Researcher: What is the target, and where does the binder sit?

Modeller: It is the sulfurtransferase TusB from Desulfovibrionaceae. A nanobody covers a site of helices, strands and loops that mixes acidic and hydrophobic side chains. All structures and binding outcomes here are predictions from a modelled interface, not measurements.

Researcher: These are the sequences, each numbered sequentially, without an antibody numbering scheme.

Target: MEQVLVKVYGSITPADDALLRAAQSVAEEAVSLSGDMLLVSHEGIYFMMEDFLAAIKPCLRAGCEGRIDYIDVDEWTLTRYWIRDGIITHSTAGLNHVMDHSGH

Starting nanobody: EVQLVESGGGLVQAGGSLRLFCAASGFTISDYRPAWLRQAPGKRREWVALIYKDGTIYYADSVKDRFTISRDNAKNTVSLQMNSLKPEDTAIYFCARISHGAFALWGQGTQVTVSS

Co-folded model of the target and the binder:
Amino acid sequence: MEQVLVKVYGSITPADDALLRAAQSVAEEAVSLSGDMLLVSHEGIYFMMEDFLAAIKPCLRAGCEGRIDYIDVDEWTLTRYWIRDGIITHSTAGLNHVMDHSGH
Amino acid sequence: EVQLVESGGGLVQAGGSLRLFCAASGFTISDYRPAWLRQAPGKRREWVALIYKDGTIYYADSVKDRFTISRDNAKNTVSLQMNSLKPEDTAIYFCARISHGAFALWGQGTQVTVSS
Repeated sequence: MEQVLVKVYGSITPADDALLRAAQSVAEEAVSLSGDMLLVSHEGIYFMMEDFLAAIKPCLRAGCEGRIDYIDVDEWTLTRYWIRDGIITHSTAGLNHVMDHSGH
Repeated sequence: EVQLVESGGGLVQAGGSLRLFCAASGFTISDYRPAWLRQAPGKRREWVALIYKDGTIYYADSVKDRFTISRDNAKNTVSLQMNSLKPEDTAIYFCARISHGAFALWGQGTQVTVSS
């Protein structure tokens, strides 16, 4: 039985091939392009989030906007990453309340 | 200061065994989820083995039944026993401390080279 302990969902726009390739270098099967939007979708035991963010950061330009939600099912928390004007920020909150409103 | 230091890497023939050690300082390893990661030349870093807070252990499919992660709380260390080693296990191995499901800290790594 495969156990899901981590869920990661989000998007970044505008995305180019450089951003896609950087994201794929860490999370190959979790990312895709839909138009100019990079989509992130992963469920599993782990996601290399720190490596993922480090890989994409040099490819984020001014004007890049996005949000990536990292759900830790073991800790029952949500860490939300915002990308605004190419800059990444984040916050972490308890999952019970947030899950009711942003489960996808 | 918070630090993780890996040791025990080296050159070993295929089919052989090796034991890696990770010493934690500046924090108590049992308060966190320790893990081993690895990175082969030209490839992405991947997780290898994890211990969750409830003591449940997970392995990547590629190492399952060959590798064993363990924790020694008295010595504040984590180890990785690697048996039946294959050339594809060649990588730099990192000890890591997981925070909120992400790796927040890892060491410098220790090289493991498996010759055919």

What does R33H do in the nanobody's CDR1?

Modeller: It is predicted to weaken binding. R33 forms salt bridges with target D72 and E75, whereas the histidine variant has no reliable placement. Shorter and mostly uncharged, histidine probably cannot pair with those acids as arginine does.

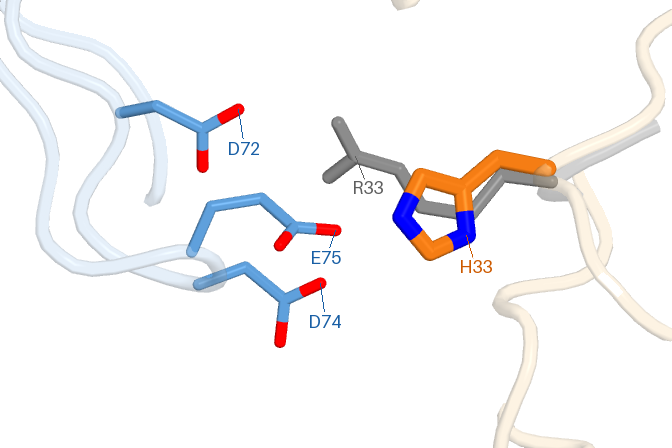
R33H is laid onto the earlier pose near target D72, D74 and E75, with the old side chain gray, the new one orange and target residues blue. Only one of the repeated predictions is pictured each time, with dashes for its possible hydrogen bonds; some don't hold up in repeat predictions, and the text doesn't count them.

Researcher: And R33P?

Modeller: That is expected to hurt. Proline offers no charge to D72 or E75 and constrains the backbone, and no dependable pose emerges. R33 stays.

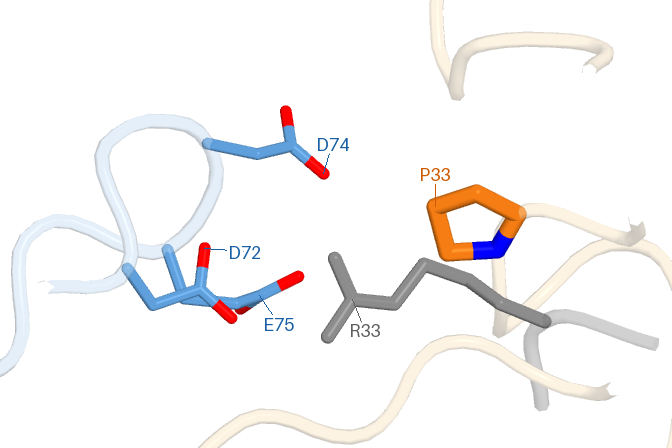
R33P is shown with target D72, D74 and E75.

Researcher: What about Y58T in CDR2?

Modeller: It is predicted to bind worse. Y58 hydrogen-bonds to target Q3 and rests against Q3, L5 and I45. With threonine the pose is uncertain, plausibly because it is too small to cover that patch.

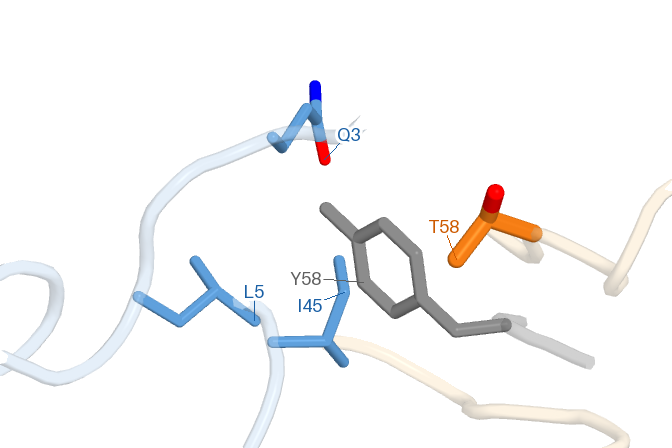
Y58T is shown with target Q3, L5 and I45.

Researcher: How does A102I fare in CDR3?

Modeller: It is predicted to be tolerated, without benefit, so it is not kept. Alanine grazes target M49 and Y70, while isoleucine only brushes E50 and Y81. The added bulk finds no substantial contact.

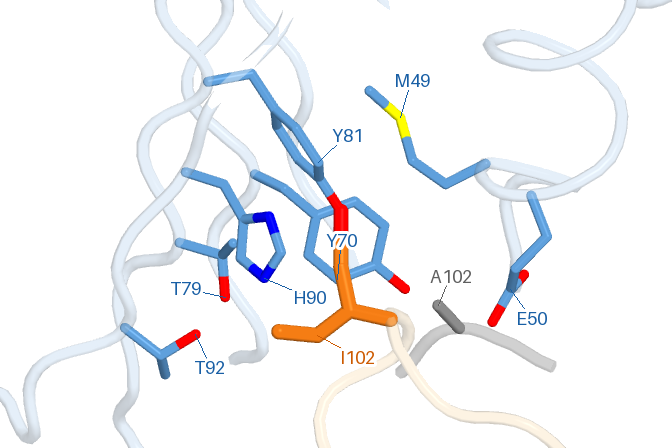
A102I is shown with target M49, E50, Y70 and Y81.

Researcher: And A102G?

Modeller: The modelled interface improves, making this the best design so far. Glycine lightly touches target Y46 and E50 as well as M49 and Y70. Its flexibility may let the loop settle, though these faint contacts hardly explain the gain. Elsewhere, R33 loses its salt bridge to E75, and Y58 its hydrogen bond to Q3.

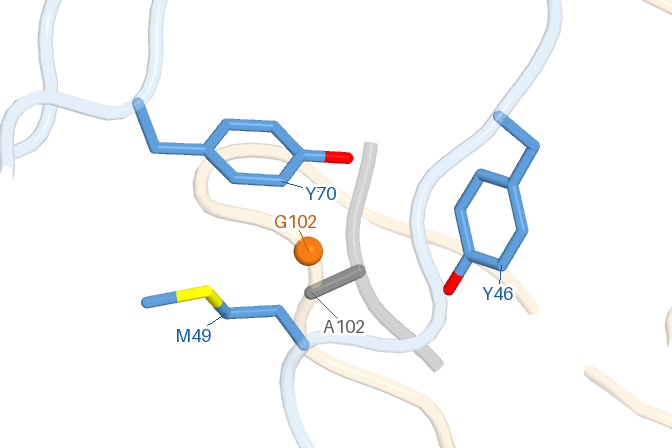
A102G is shown with target Y46, M49 and Y70.

Researcher: With G102 in place, what does H100Y do?

Modeller: Predicted binding is essentially unchanged. Histidine lies against target T92, and the longer tyrosine also reaches E75, but binder L50 loses contact with target Y46. H100 is retained.

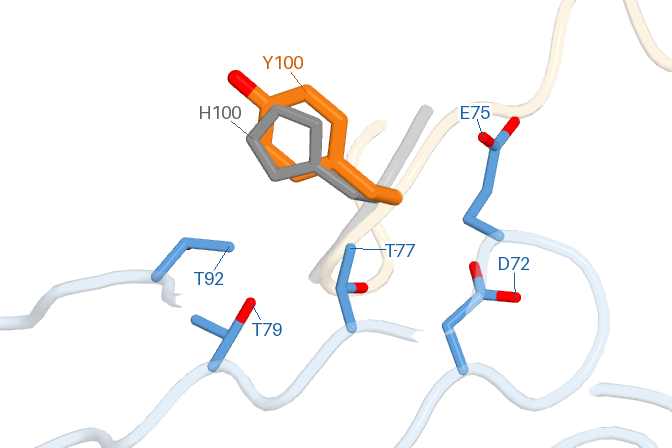
H100Y is shown with target E75 and T92.

Researcher: What about R33Y/Y58V?

Modeller: The pair is predicted to be severely damaging, with no trustworthy pose. It removes the charge that now pairs with target D72 and D74, along with the ring covering Q3, L5 and I45. Either loss could be responsible.

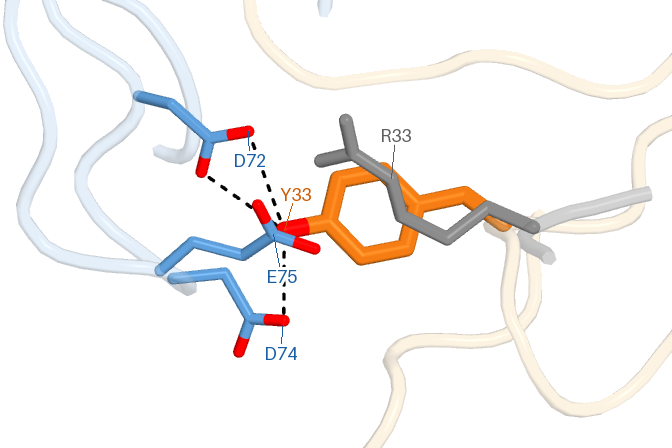
R33Y is shown with target D72, D74 and E75.

Researcher: And F103S/A104M in CDR3?

Modeller: The modelled interface deteriorates. F103, originally against target Y46 and M48, lies against Y81 and H90 in the best design so far, whereas serine merely skims E50. Position 104 goes from grazing Y46 and E50 to a backbone hydrogen bond with E50. The two effects cannot be separated, and neither substitution is kept.

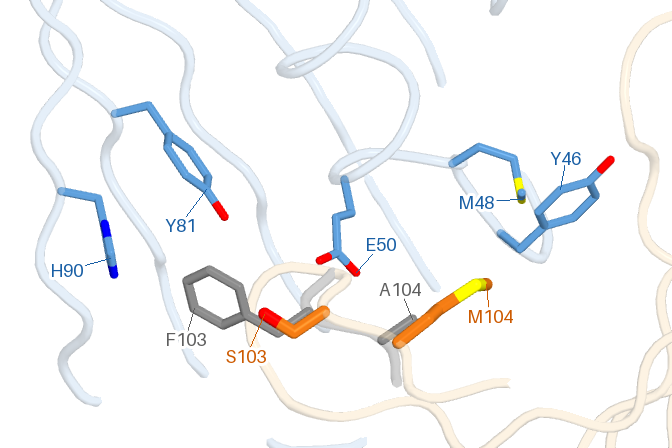
F103S/A104M is shown with target Y46, E50, Y81 and H90.

Researcher: How does Y58T behave now that G102 is present?

Modeller: It is expected to hurt greatly, again leaving the pose unresolved. Y58 has no hydrogen bond to target Q3 in this background, which suggests that its value lies in covering Q3, L5 and I45.

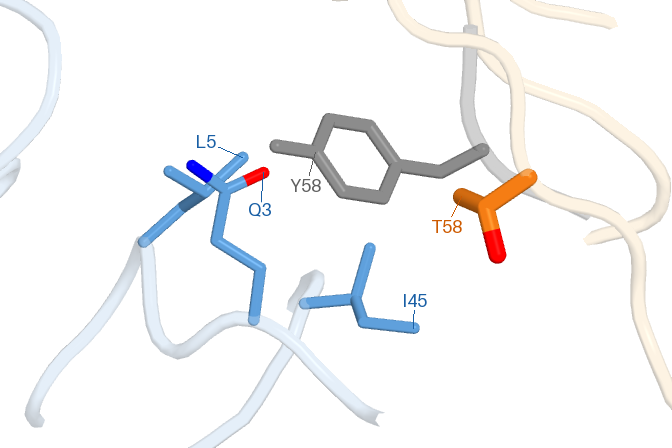
Y58T is shown beside target Q3, L5 and I45.

Researcher: What about I98L in CDR3?

Modeller: It is predicted to make little difference. Both isomers present a hydrophobic surface to target Y46. R33 regains its salt bridge with E75, while L50 loses Y46. I98 stays.

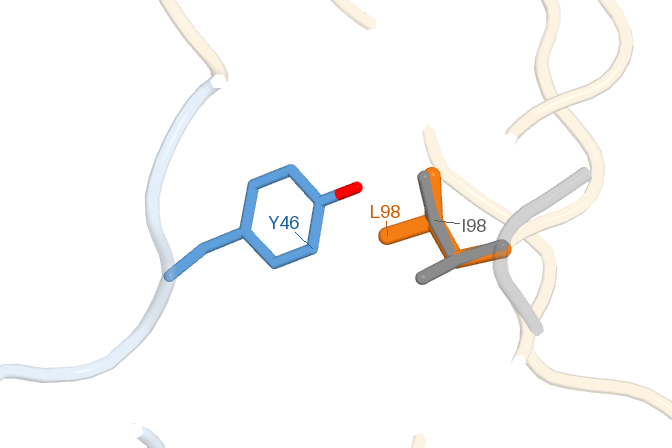
I98L is shown with target Y46.

Researcher: And L50T/F103Y?

Modeller: Together they are predicted to weaken binding. In CDR2, the smaller, polar threonine gives up leucine's contact with target Y46. Tyrosine at 103 keeps Y81 and trades H90 for E50, while framework W106 gains contact with target M48. Uncovering Y46 may be the cost, but neither substitution is isolated.

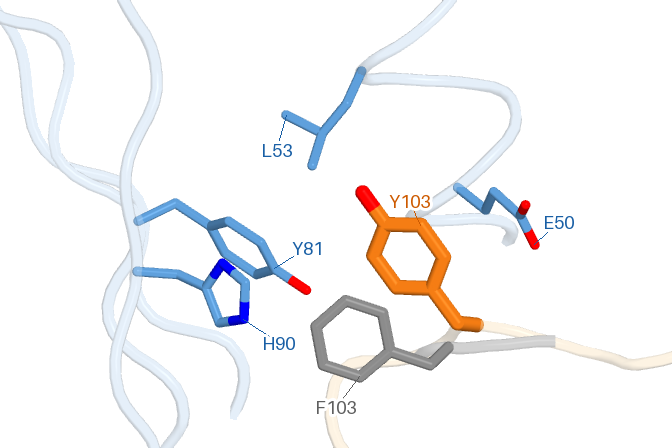
F103Y is shown with target E50, Y81 and H90.

Researcher: What does F103A do alone?

Modeller: It is predicted to be advantageous and joins the best design so far. The ring's contacts with target Y81 and H90 disappear, and alanine only brushes E50, but binder G101 gains a backbone hydrogen bond to target T79. Removing the ring may let the loop sit more favorably. Size alone is no guarantee, given the earlier serine pair.

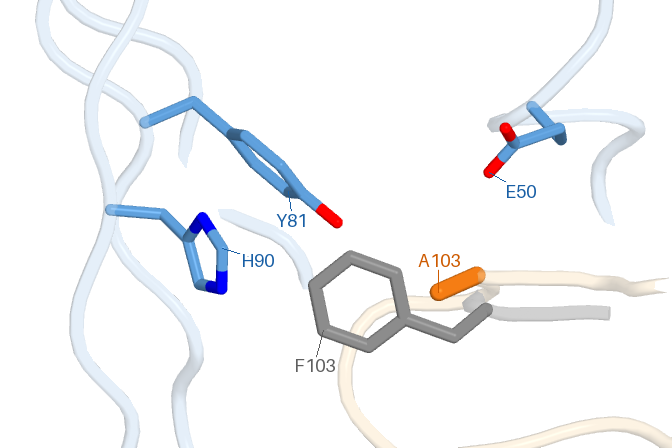
F103A is shown with target E50, Y81 and H90.

Researcher: And R33L/G102A on that design?

Modeller: It is predicted to bind far worse, and has no credible pose. Leucine cannot reproduce the salt bridges to target D72 and D74. Alanine replaces a glycine whose backbone now hydrogen-bonds to target Y46. Both may contribute.

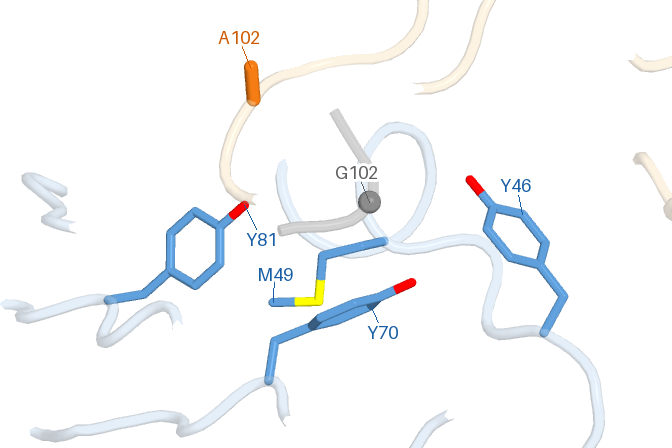
G102A is laid onto the earlier pose near target Y46, M49, Y70 and Y81.

Researcher: What about G102W?

Modeller: The modelled interface deteriorates. Tryptophan presses against target M49, E50 and Y70 in place of the backbone bond to Y46, and binder Y58, H100 and G101 gain hydrogen bonds. However, L50 loses target Y46, Y52 loses its bond to the I45 backbone, and K53 loses E75. The large ring seems to shift the binder at CDR2's expense.

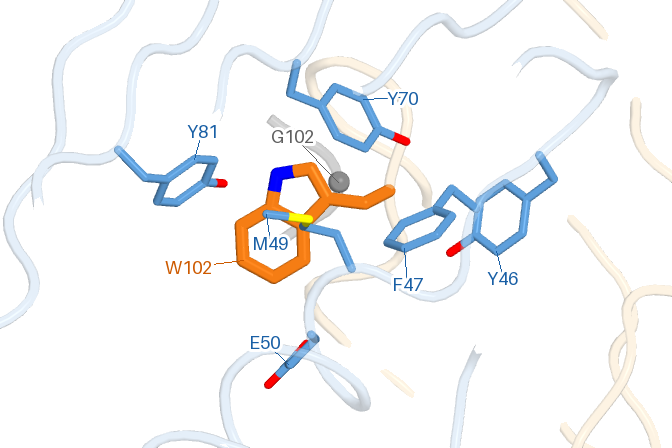
G102W is shown with target Y46, M49, E50 and Y70.

Researcher: How does A104L fare?

Modeller: It is predicted to strengthen binding and is carried forward. Alanine meets target E50 through a backbone hydrogen bond, whereas leucine nestles against it. Glutamate has a nonpolar stem beneath its charge, which probably suits leucine.

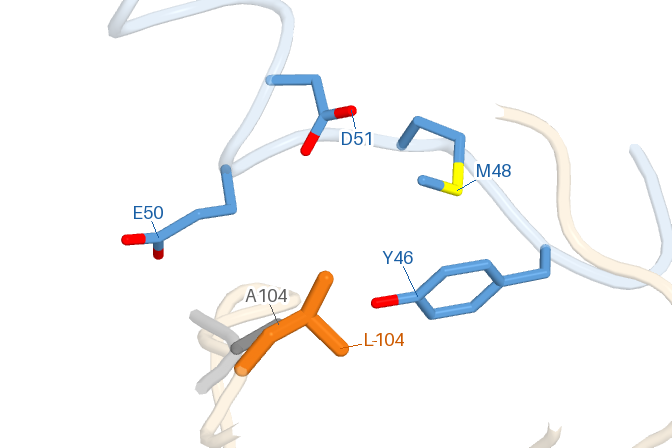
A104L is shown with target Y46, M48, E50 and D51.

Researcher: And G102L/L104I from there?

Modeller: That is expected to hurt badly, with the binder's placement left in doubt. Leucine adds bulk where glycine bonds to target Y46, and isoleucine branches nearer the backbone beside E50. Either could disturb the loop.

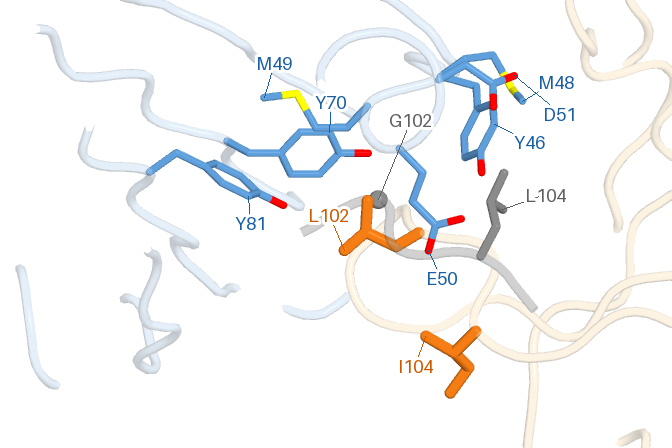
G102L/L104I is shown with target Y46, M49, E50 and Y70.

Researcher: What about D54S/H100Y?

Modeller: The pair is expected to help and is kept. In CDR2, D54 has no consistent target contact, while serine lightly touches D74, so removing a negative charge may ease repulsion. Tyrosine at 100 extends histidine's T92 contact to E75 and T77. H100Y alone was neutral in an earlier background, so neither substitution can take sole credit.

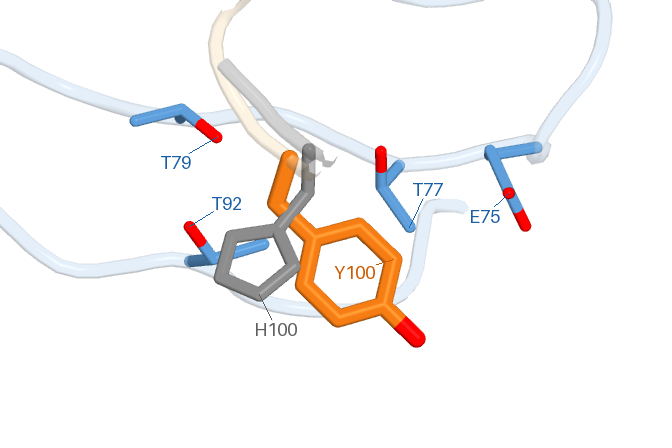
H100Y is shown with target E75, T77, T79 and T92.

Researcher: Which design comes out best overall?

Modeller: The one carrying D54S/H100Y/A102G/F103A/A104L. It is predicted to bind far better than the start, with a confidently modelled interface.

Final nanobody: EVQLVESGGGLVQAGGSLRLFCAASGFTISDYRPAWLRQAPGKRREWVALIYKSGTIYYADSVKDRFTISRDNAKNTVSLQMNSLKPEDTAIYFCARISYGGALLWGQGTQVTVSS

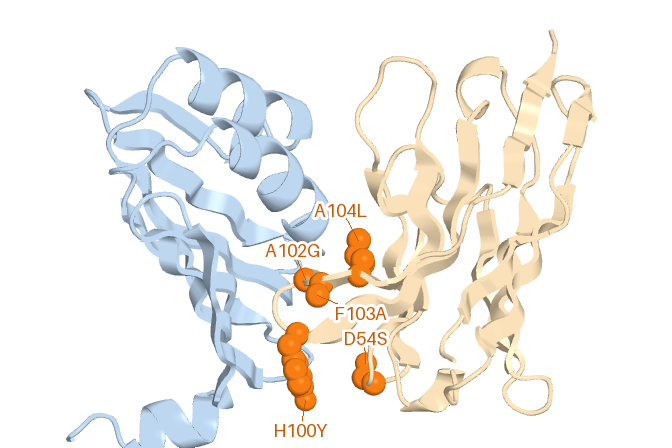
The final complex shows the target in pale blue, the binder in pale orange and the changed side chains as orange spheres.

Researcher: So what does this target want from a binder?

Modeller: The predictions favor arginine at binder position 33, facing target D72, D74 and E75, and an aromatic ring at 58, covering L5 and I45. Binder W47, L50, Y52 and I98 complete the hydrophobic cover around target I45 and Y46. Framework R44 and R45 pair with target E29 and D51, though neither was varied.

In CDR3, they favor glycine at 102 and alanine at 103, with the backbone of G101 and G102 bonding to target T79, Y81 and Y46, followed by leucine at 104 against E50. Serine at 54 and tyrosine at 100 are favored as a pair. They argue against removing the charge at 33, shrinking 58 or putting bulk back at 102, even when that bulk makes new contacts.